Interviewer: The target is the CCL2-like lectin domain-containing protein from Crepidotus variabilis.

Target sequence: MSKPTAGRYVIYSRVLSSTGQKLSLTYSGNQNEGLTITPLANTPKQMWVIKDSSSTTSYISPYTSSGDEVGWGAGPVVLPPGGYVWTLRGGDWGYTIQDGAKTAYWSVGNAAVNTKVSIGKDNGTLSRWIFEKA

Starting minibinder: MKRFEEMTPDEKVQYLRNLVEELRRDPGSSEIVNILRSLMPIMDQDDLAALLSILLYALYNQGPSPELAAVLEQLIRETNAYLREIRRRRQ

All structures here are computed, so every effect on binding is a prediction rather than a measurement.

What does L56S/Y57F do?

Designer: On binder helix 3, Leu56 touches target Trp72 and Tyr84, while Tyr57 meets target Trp72, Thr103 and Ala104. The variant scores far above the start and becomes the reference, the design that changes are built on and compared with. Both positions keep their partners, and target Tyr84 now hydrogen-bonds to binder Ser56 instead of Asn80. A small hydroxyl may suit that spot, though either change could be responsible.

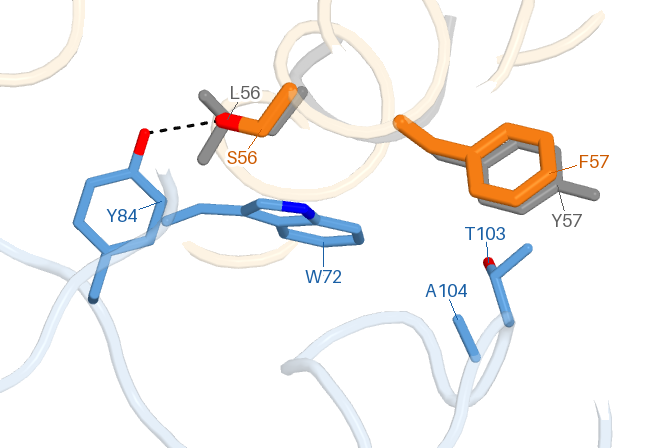
L56S/Y57F, with old side chains gray, new ones orange, and target Trp72, Tyr84, Thr103 and Ala104 blue. Each close-up shows one of several predicted models, with close polar atoms joined by dashes; the text follows the consensus of the predictions, so the two can differ.

Interviewer: What about F57V?

Designer: Binder Phe57 rests against target Trp72, Thr103 and Ala104. Valine is predicted to impair binding greatly. It reaches only Trp72, and binder Arg17 loses its hydrogen bond to target Thr103. Spanning this patch probably takes a larger side chain.

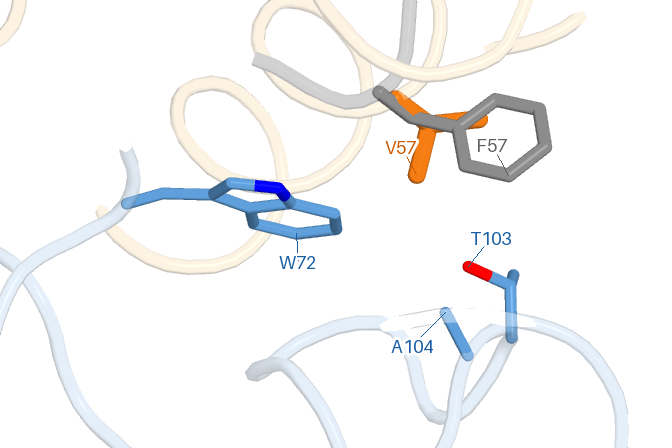
F57V beside target Trp72, Thr103 and Ala104.

Interviewer: And R17G/R84M/R87K?

Designer: On binder helix 1, Arg17 hydrogen-bonds to target Ala101 and Thr103. On helix 4, Arg84 touches target Gly82, while Arg87 meets target Tyr59, bonds to the Gly82 backbone and forms a salt bridge with Glu69. This variant scores far below the reference, with no reliable binding position. Lost arginine bonds may be why, but the changes cannot be separated.

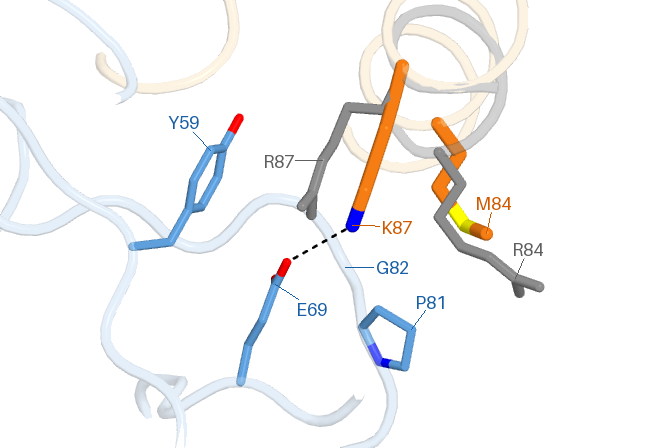
R84M/R87K near target Tyr59, Glu69, Pro81 and Gly82.

Interviewer: How does R87F fare alone?

Designer: It replaces the arginine contacting target Tyr59, Glu69 and Gly82, and the variant is expected to be a much weaker binder. Its placement is uncertain, but phenylalanine cannot form a salt bridge, which suggests that pairing with Glu69 matters.

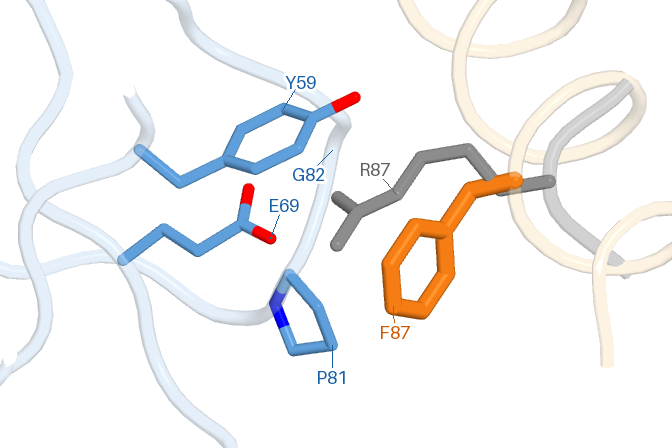
R87F with target Tyr59, Glu69, Pro81 and Gly82.

Interviewer: What happens with F57N/Y60N/L83Q?

Designer: Binder Phe57 and Tyr60 both lie against target Trp72, and binder Leu83, on helix 4, touches target Gly83. The variant scores far below the reference, and no dependable complex emerges. Polar amides probably substitute poorly for these largely nonpolar surfaces.

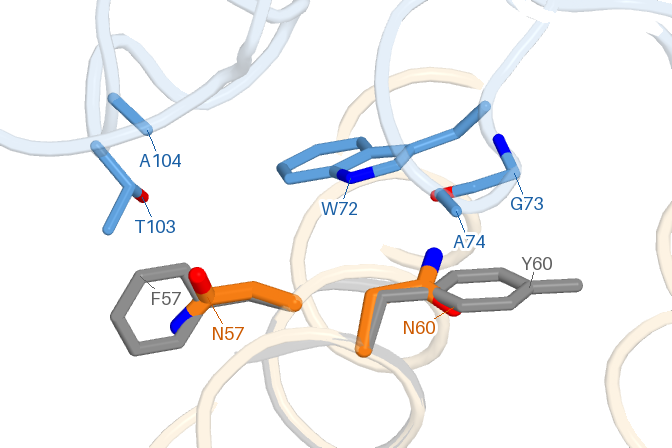
F57N/Y60N overlaid on the reference pose, near target Trp72, Gly73, Thr103 and Ala104.

Interviewer: And L83F?

Designer: Binder Leu83 contacts only target Gly83. Phenylalanine is predicted to improve binding, making this the reference. The ring keeps that contact and adds target Tyr59 and Gly82, plausibly because a flat side chain fits against the backbone that glycines leave exposed.

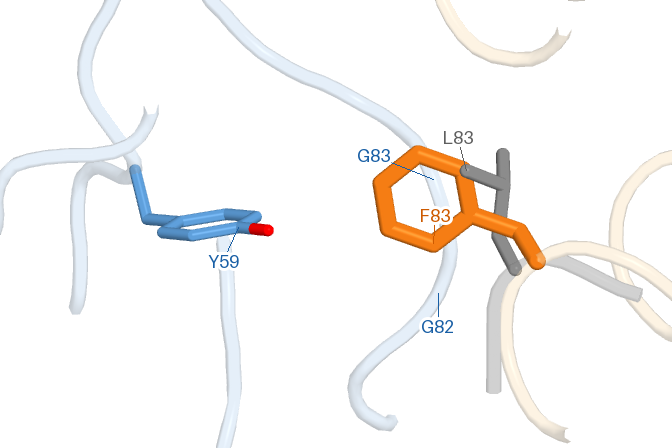
L83F beside target Tyr59, Gly82 and Gly83.

Interviewer: What comes of Y60S/N61S?

Designer: On binder helix 3, Tyr60 covers target Trp72 and Gly73, and Asn61 hydrogen-bonds to the backbone of target Ile119. A much weaker binder is expected. No trustworthy arrangement emerges, but serines may be too short to make these contacts.

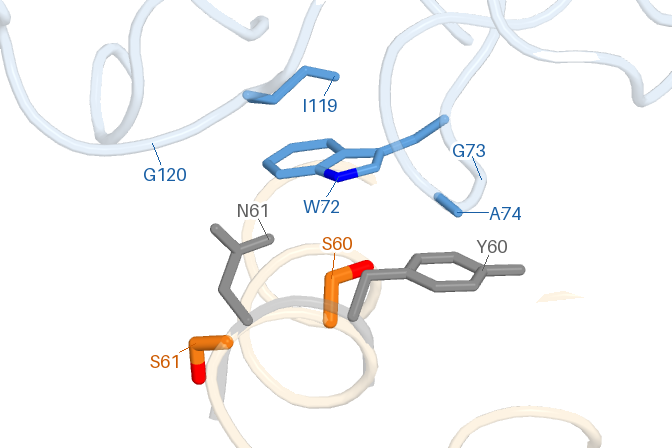
Y60S/N61S overlaid on the reference pose, near target Trp72, Gly73 and Ile119.

Interviewer: How about Q45P/A50Y?

Designer: On binder helix 3, Gln45 hydrogen-bonds to target Tyr59, and Ala50 grazes target Gly100 and Ala101. The pair scores far below the reference, leaving the binding geometry unresolved. Proline cannot donate a hydrogen bond, and tyrosine might crowd the target loop.

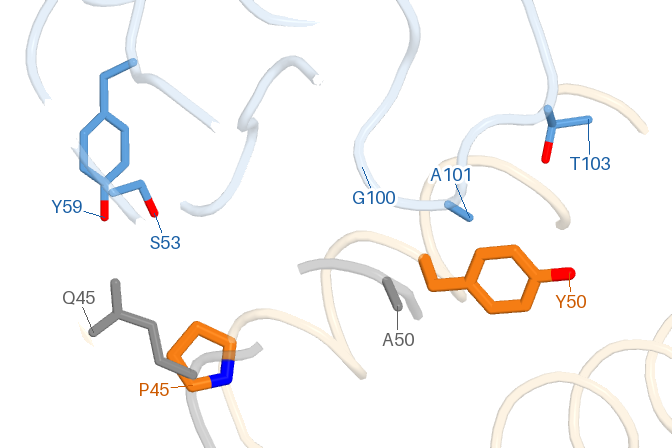
Q45P/A50Y overlaid on the reference pose, near target Ser53, Tyr59, Gly100 and Ala101.

Interviewer: What does P9E do?

Designer: Pro9, on binder helix 1, has no persistent target partner. The change is predicted to impair binding severely. Glutamate finds no lasting partner either, while binder Ile54 loses contact with target Ala101 and binder Ser56 sits less snugly against target Tyr84. The contacts do not readily explain so large a drop.

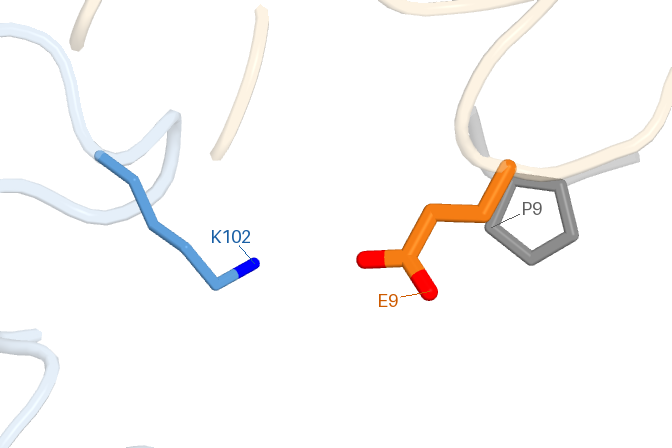
P9E near target Lys102.

Interviewer: And F83L/R84I/R87M?

Designer: Binder Phe83 covers target Tyr59, Gly82 and Gly83, binder Arg84 skims target Pro81 and Gly82, and binder Arg87 pairs with target Glu69. The variant scores far below the reference. Of those target residues, leucine touches only Gly83, isoleucine Gly82 and methionine Tyr59. The missing salt bridge likely contributes, consistent with R87F, though binder Ser56 also loses its bond to target Tyr84.

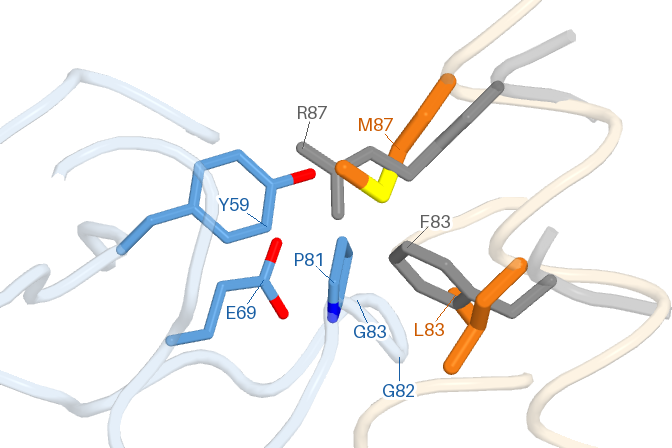
F83L/R87M with target Tyr59, Glu69, Gly82 and Gly83.

Interviewer: What about D46E/L68A/N80Q?

Designer: On binder helix 3, Asp46 brushes target Ser54. On helix 4, Leu68 has no regular target contact, and Asn80 hydrogen-bonds to the backbone of target Gly83. This variant is expected to be a stronger binder and becomes the reference. Glu46 settles against target Ser54, and Gln80 touches target Gly82 and bonds to its backbone. Binder Arg87 keeps only its salt bridge. The longer side chains may reach the loops better, but no change is isolated.

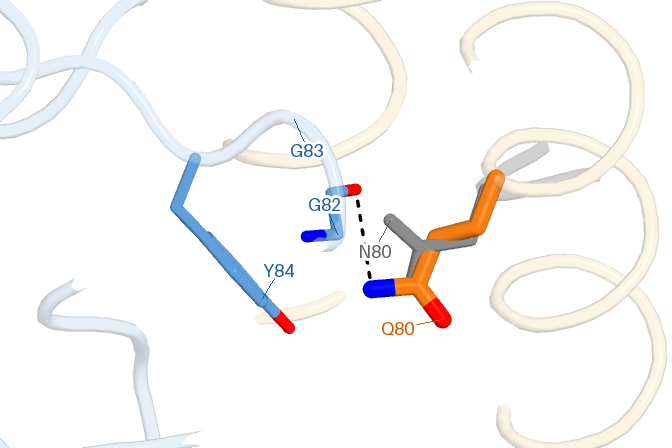
N80Q beside target Gly82, Gly83 and Tyr84.

Interviewer: How does V13K/E46Y compare?

Designer: Val13, on binder helix 1, lightly touches target Ala101, and binder Glu46 meets target Ser54. The variant scores far below the reference and cannot be placed reliably. The new charge or the bulky ring might fit poorly.

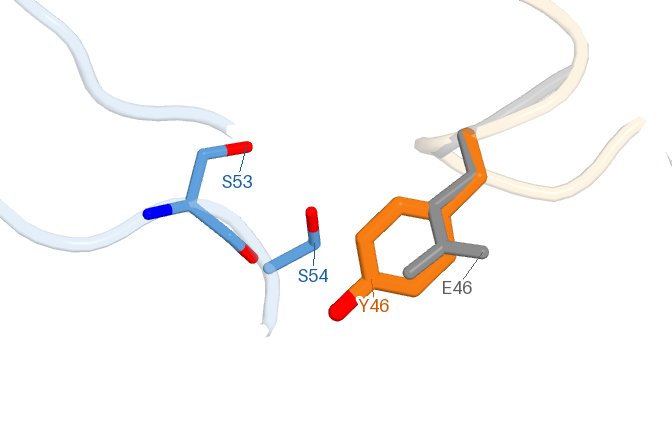
E46Y overlaid on the reference pose, near target Ser53 and Ser54.

Interviewer: And R17S/E21D/F83L?

Designer: Binder Arg17 bonds to target Ala101 and Thr103, its helix neighbor Glu21 has no stable target partner, and binder Phe83 covers target Tyr59, Gly82 and Gly83. The variant scores about level with the reference, which stays. Serine loses those bonds and leucine reaches only Gly83. New contacts may compensate: binder Val13 and Ala50 meet target Ala101, and binder Asn61 bonds to target Trp72.

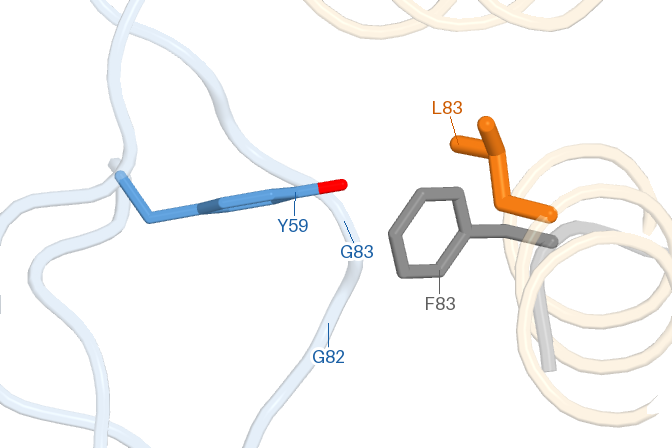
F83L beside target Tyr59, Gly82 and Gly83.

Interviewer: What happens with V13A/Y60R/F83L?

Designer: Binder Val13 grazes target Ala101, binder Tyr60 meets target Trp72 and Gly73, and binder Phe83 spans target Tyr59, Gly82 and Gly83. A weaker binder is expected. Arginine keeps the tyrosine's partners and bonds to the Trp72 backbone, but alanine has no lasting contact, leucine keeps only Gly83, and binder Arg17 loses its bonds. Together these losses may outweigh the gain.

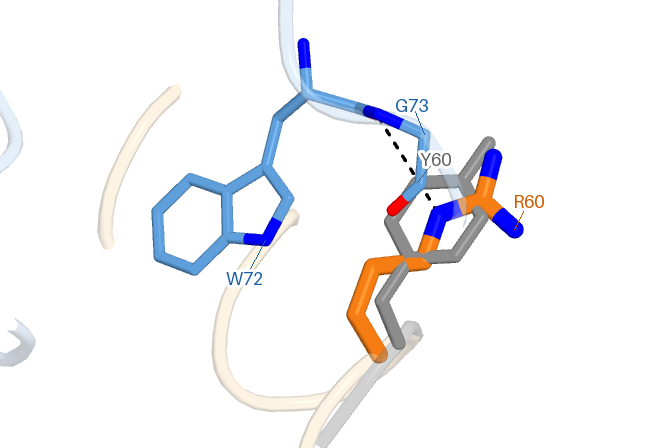
Y60R with target Trp72 and Gly73.

Interviewer: What does R90Q do?

Designer: Arg90, near the end of binder helix 4, makes no sustained target contact. Predicted binding is essentially unchanged, and the reference stays. Glutamine makes none either, so the position probably lies outside the interface.

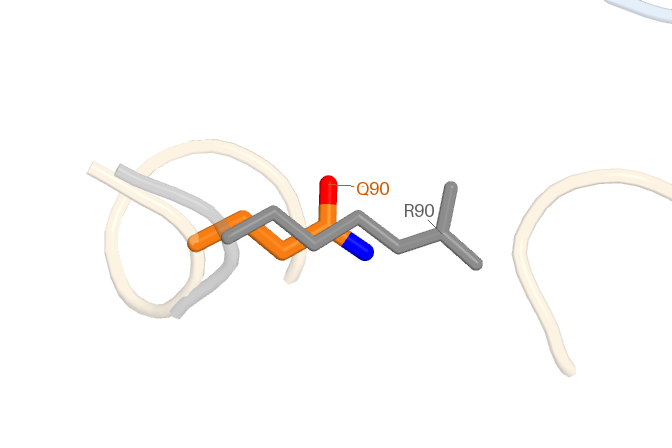
R90Q, with no target residue close enough to draw.

Interviewer: How about V13M/I54W?

Designer: Binder Val13 skims target Ala101, and Ile54, on binder helix 3, rests against it. The pair is predicted to impair binding greatly. Both new residues contact Ala101, and tryptophan reaches target Thr103, but binder Arg17 loses its bonds to both. The bulk may crowd this loop, though that loss alone is a doubtful explanation, since the variant containing R17S holds level.

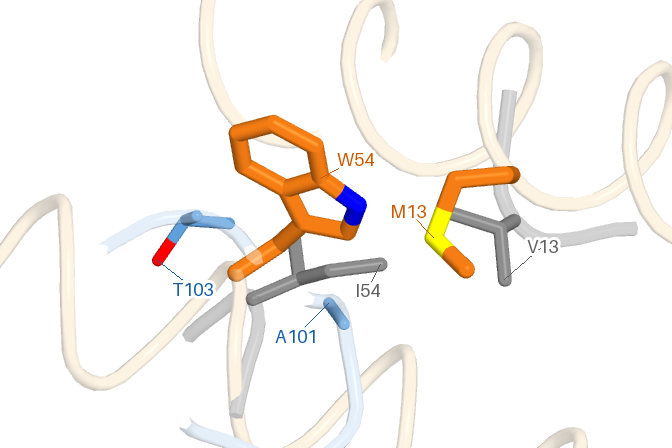
V13M/I54W near target Ala101 and Thr103.

Interviewer: And P9E on the current reference?

Designer: Binder Pro9 still lacks a regular target partner. The variant scores far below the reference. Glutamate now forms a salt bridge with target Lys102, but binder Leu52 loses target Gly83, and binder Ser56 loses target Tyr84. Given the drop in both settings, proline may help shape the start of helix 1.

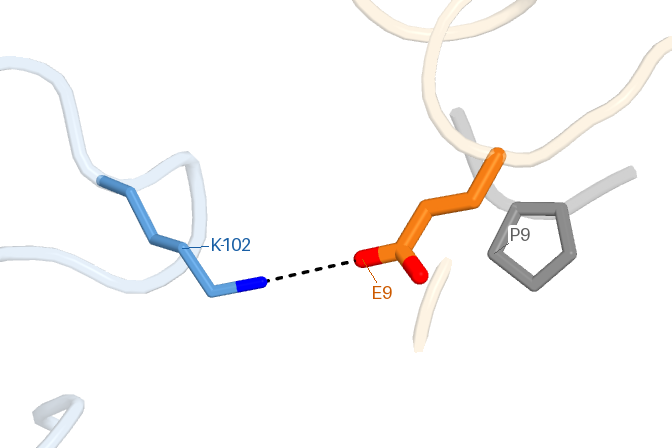
P9E beside target Lys102.

Interviewer: Which design comes out best overall?

Designer: The one carrying D46E/L56S/Y57F/L68A/N80Q/L83F. It scores far above the start, and its interface is predicted with confidence.

Its sequence: MKRFEEMTPDEKVQYLRNLVEELRRDPGSSEIVNILRSLMPIMDQEDLAALLSILSFALYNQGPSPEAAAVLEQLIRETQAYFREIRRRRQ

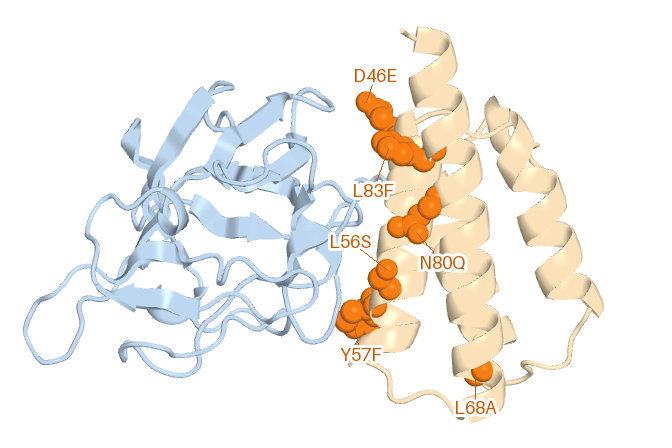
The final complex, with the target pale blue, the binder pale orange and side chains that differ from the start as orange spheres.

Interviewer: What does this target want from a binder?

Designer: The predictions favor an interface carried by binder helices 3 and 4, with aromatic Phe57 and Tyr60 against target Trp72, and a small hydroxyl at binder position 56 bonding to target Tyr84. They favor a ring at binder position 83 over target Tyr59, Gly82 and Gly83, and binder Arg87 paired with target Glu69. Polar binder residues Ser53, Asn61 and Gln80 bond to the backbones of target Gly100, Ile119 and Gly82, while binder Gln45 and Glu46 meet target Tyr59 and Ser54.

On the binder, the predictions argue against shrinking Phe57, removing the charge of Arg87 or swapping Pro9 for glutamate. With less certainty, because the changes come in groups, they also disfavor short side chains at position 60 and added bulk at 13, 50 and 54, beside target Ala101.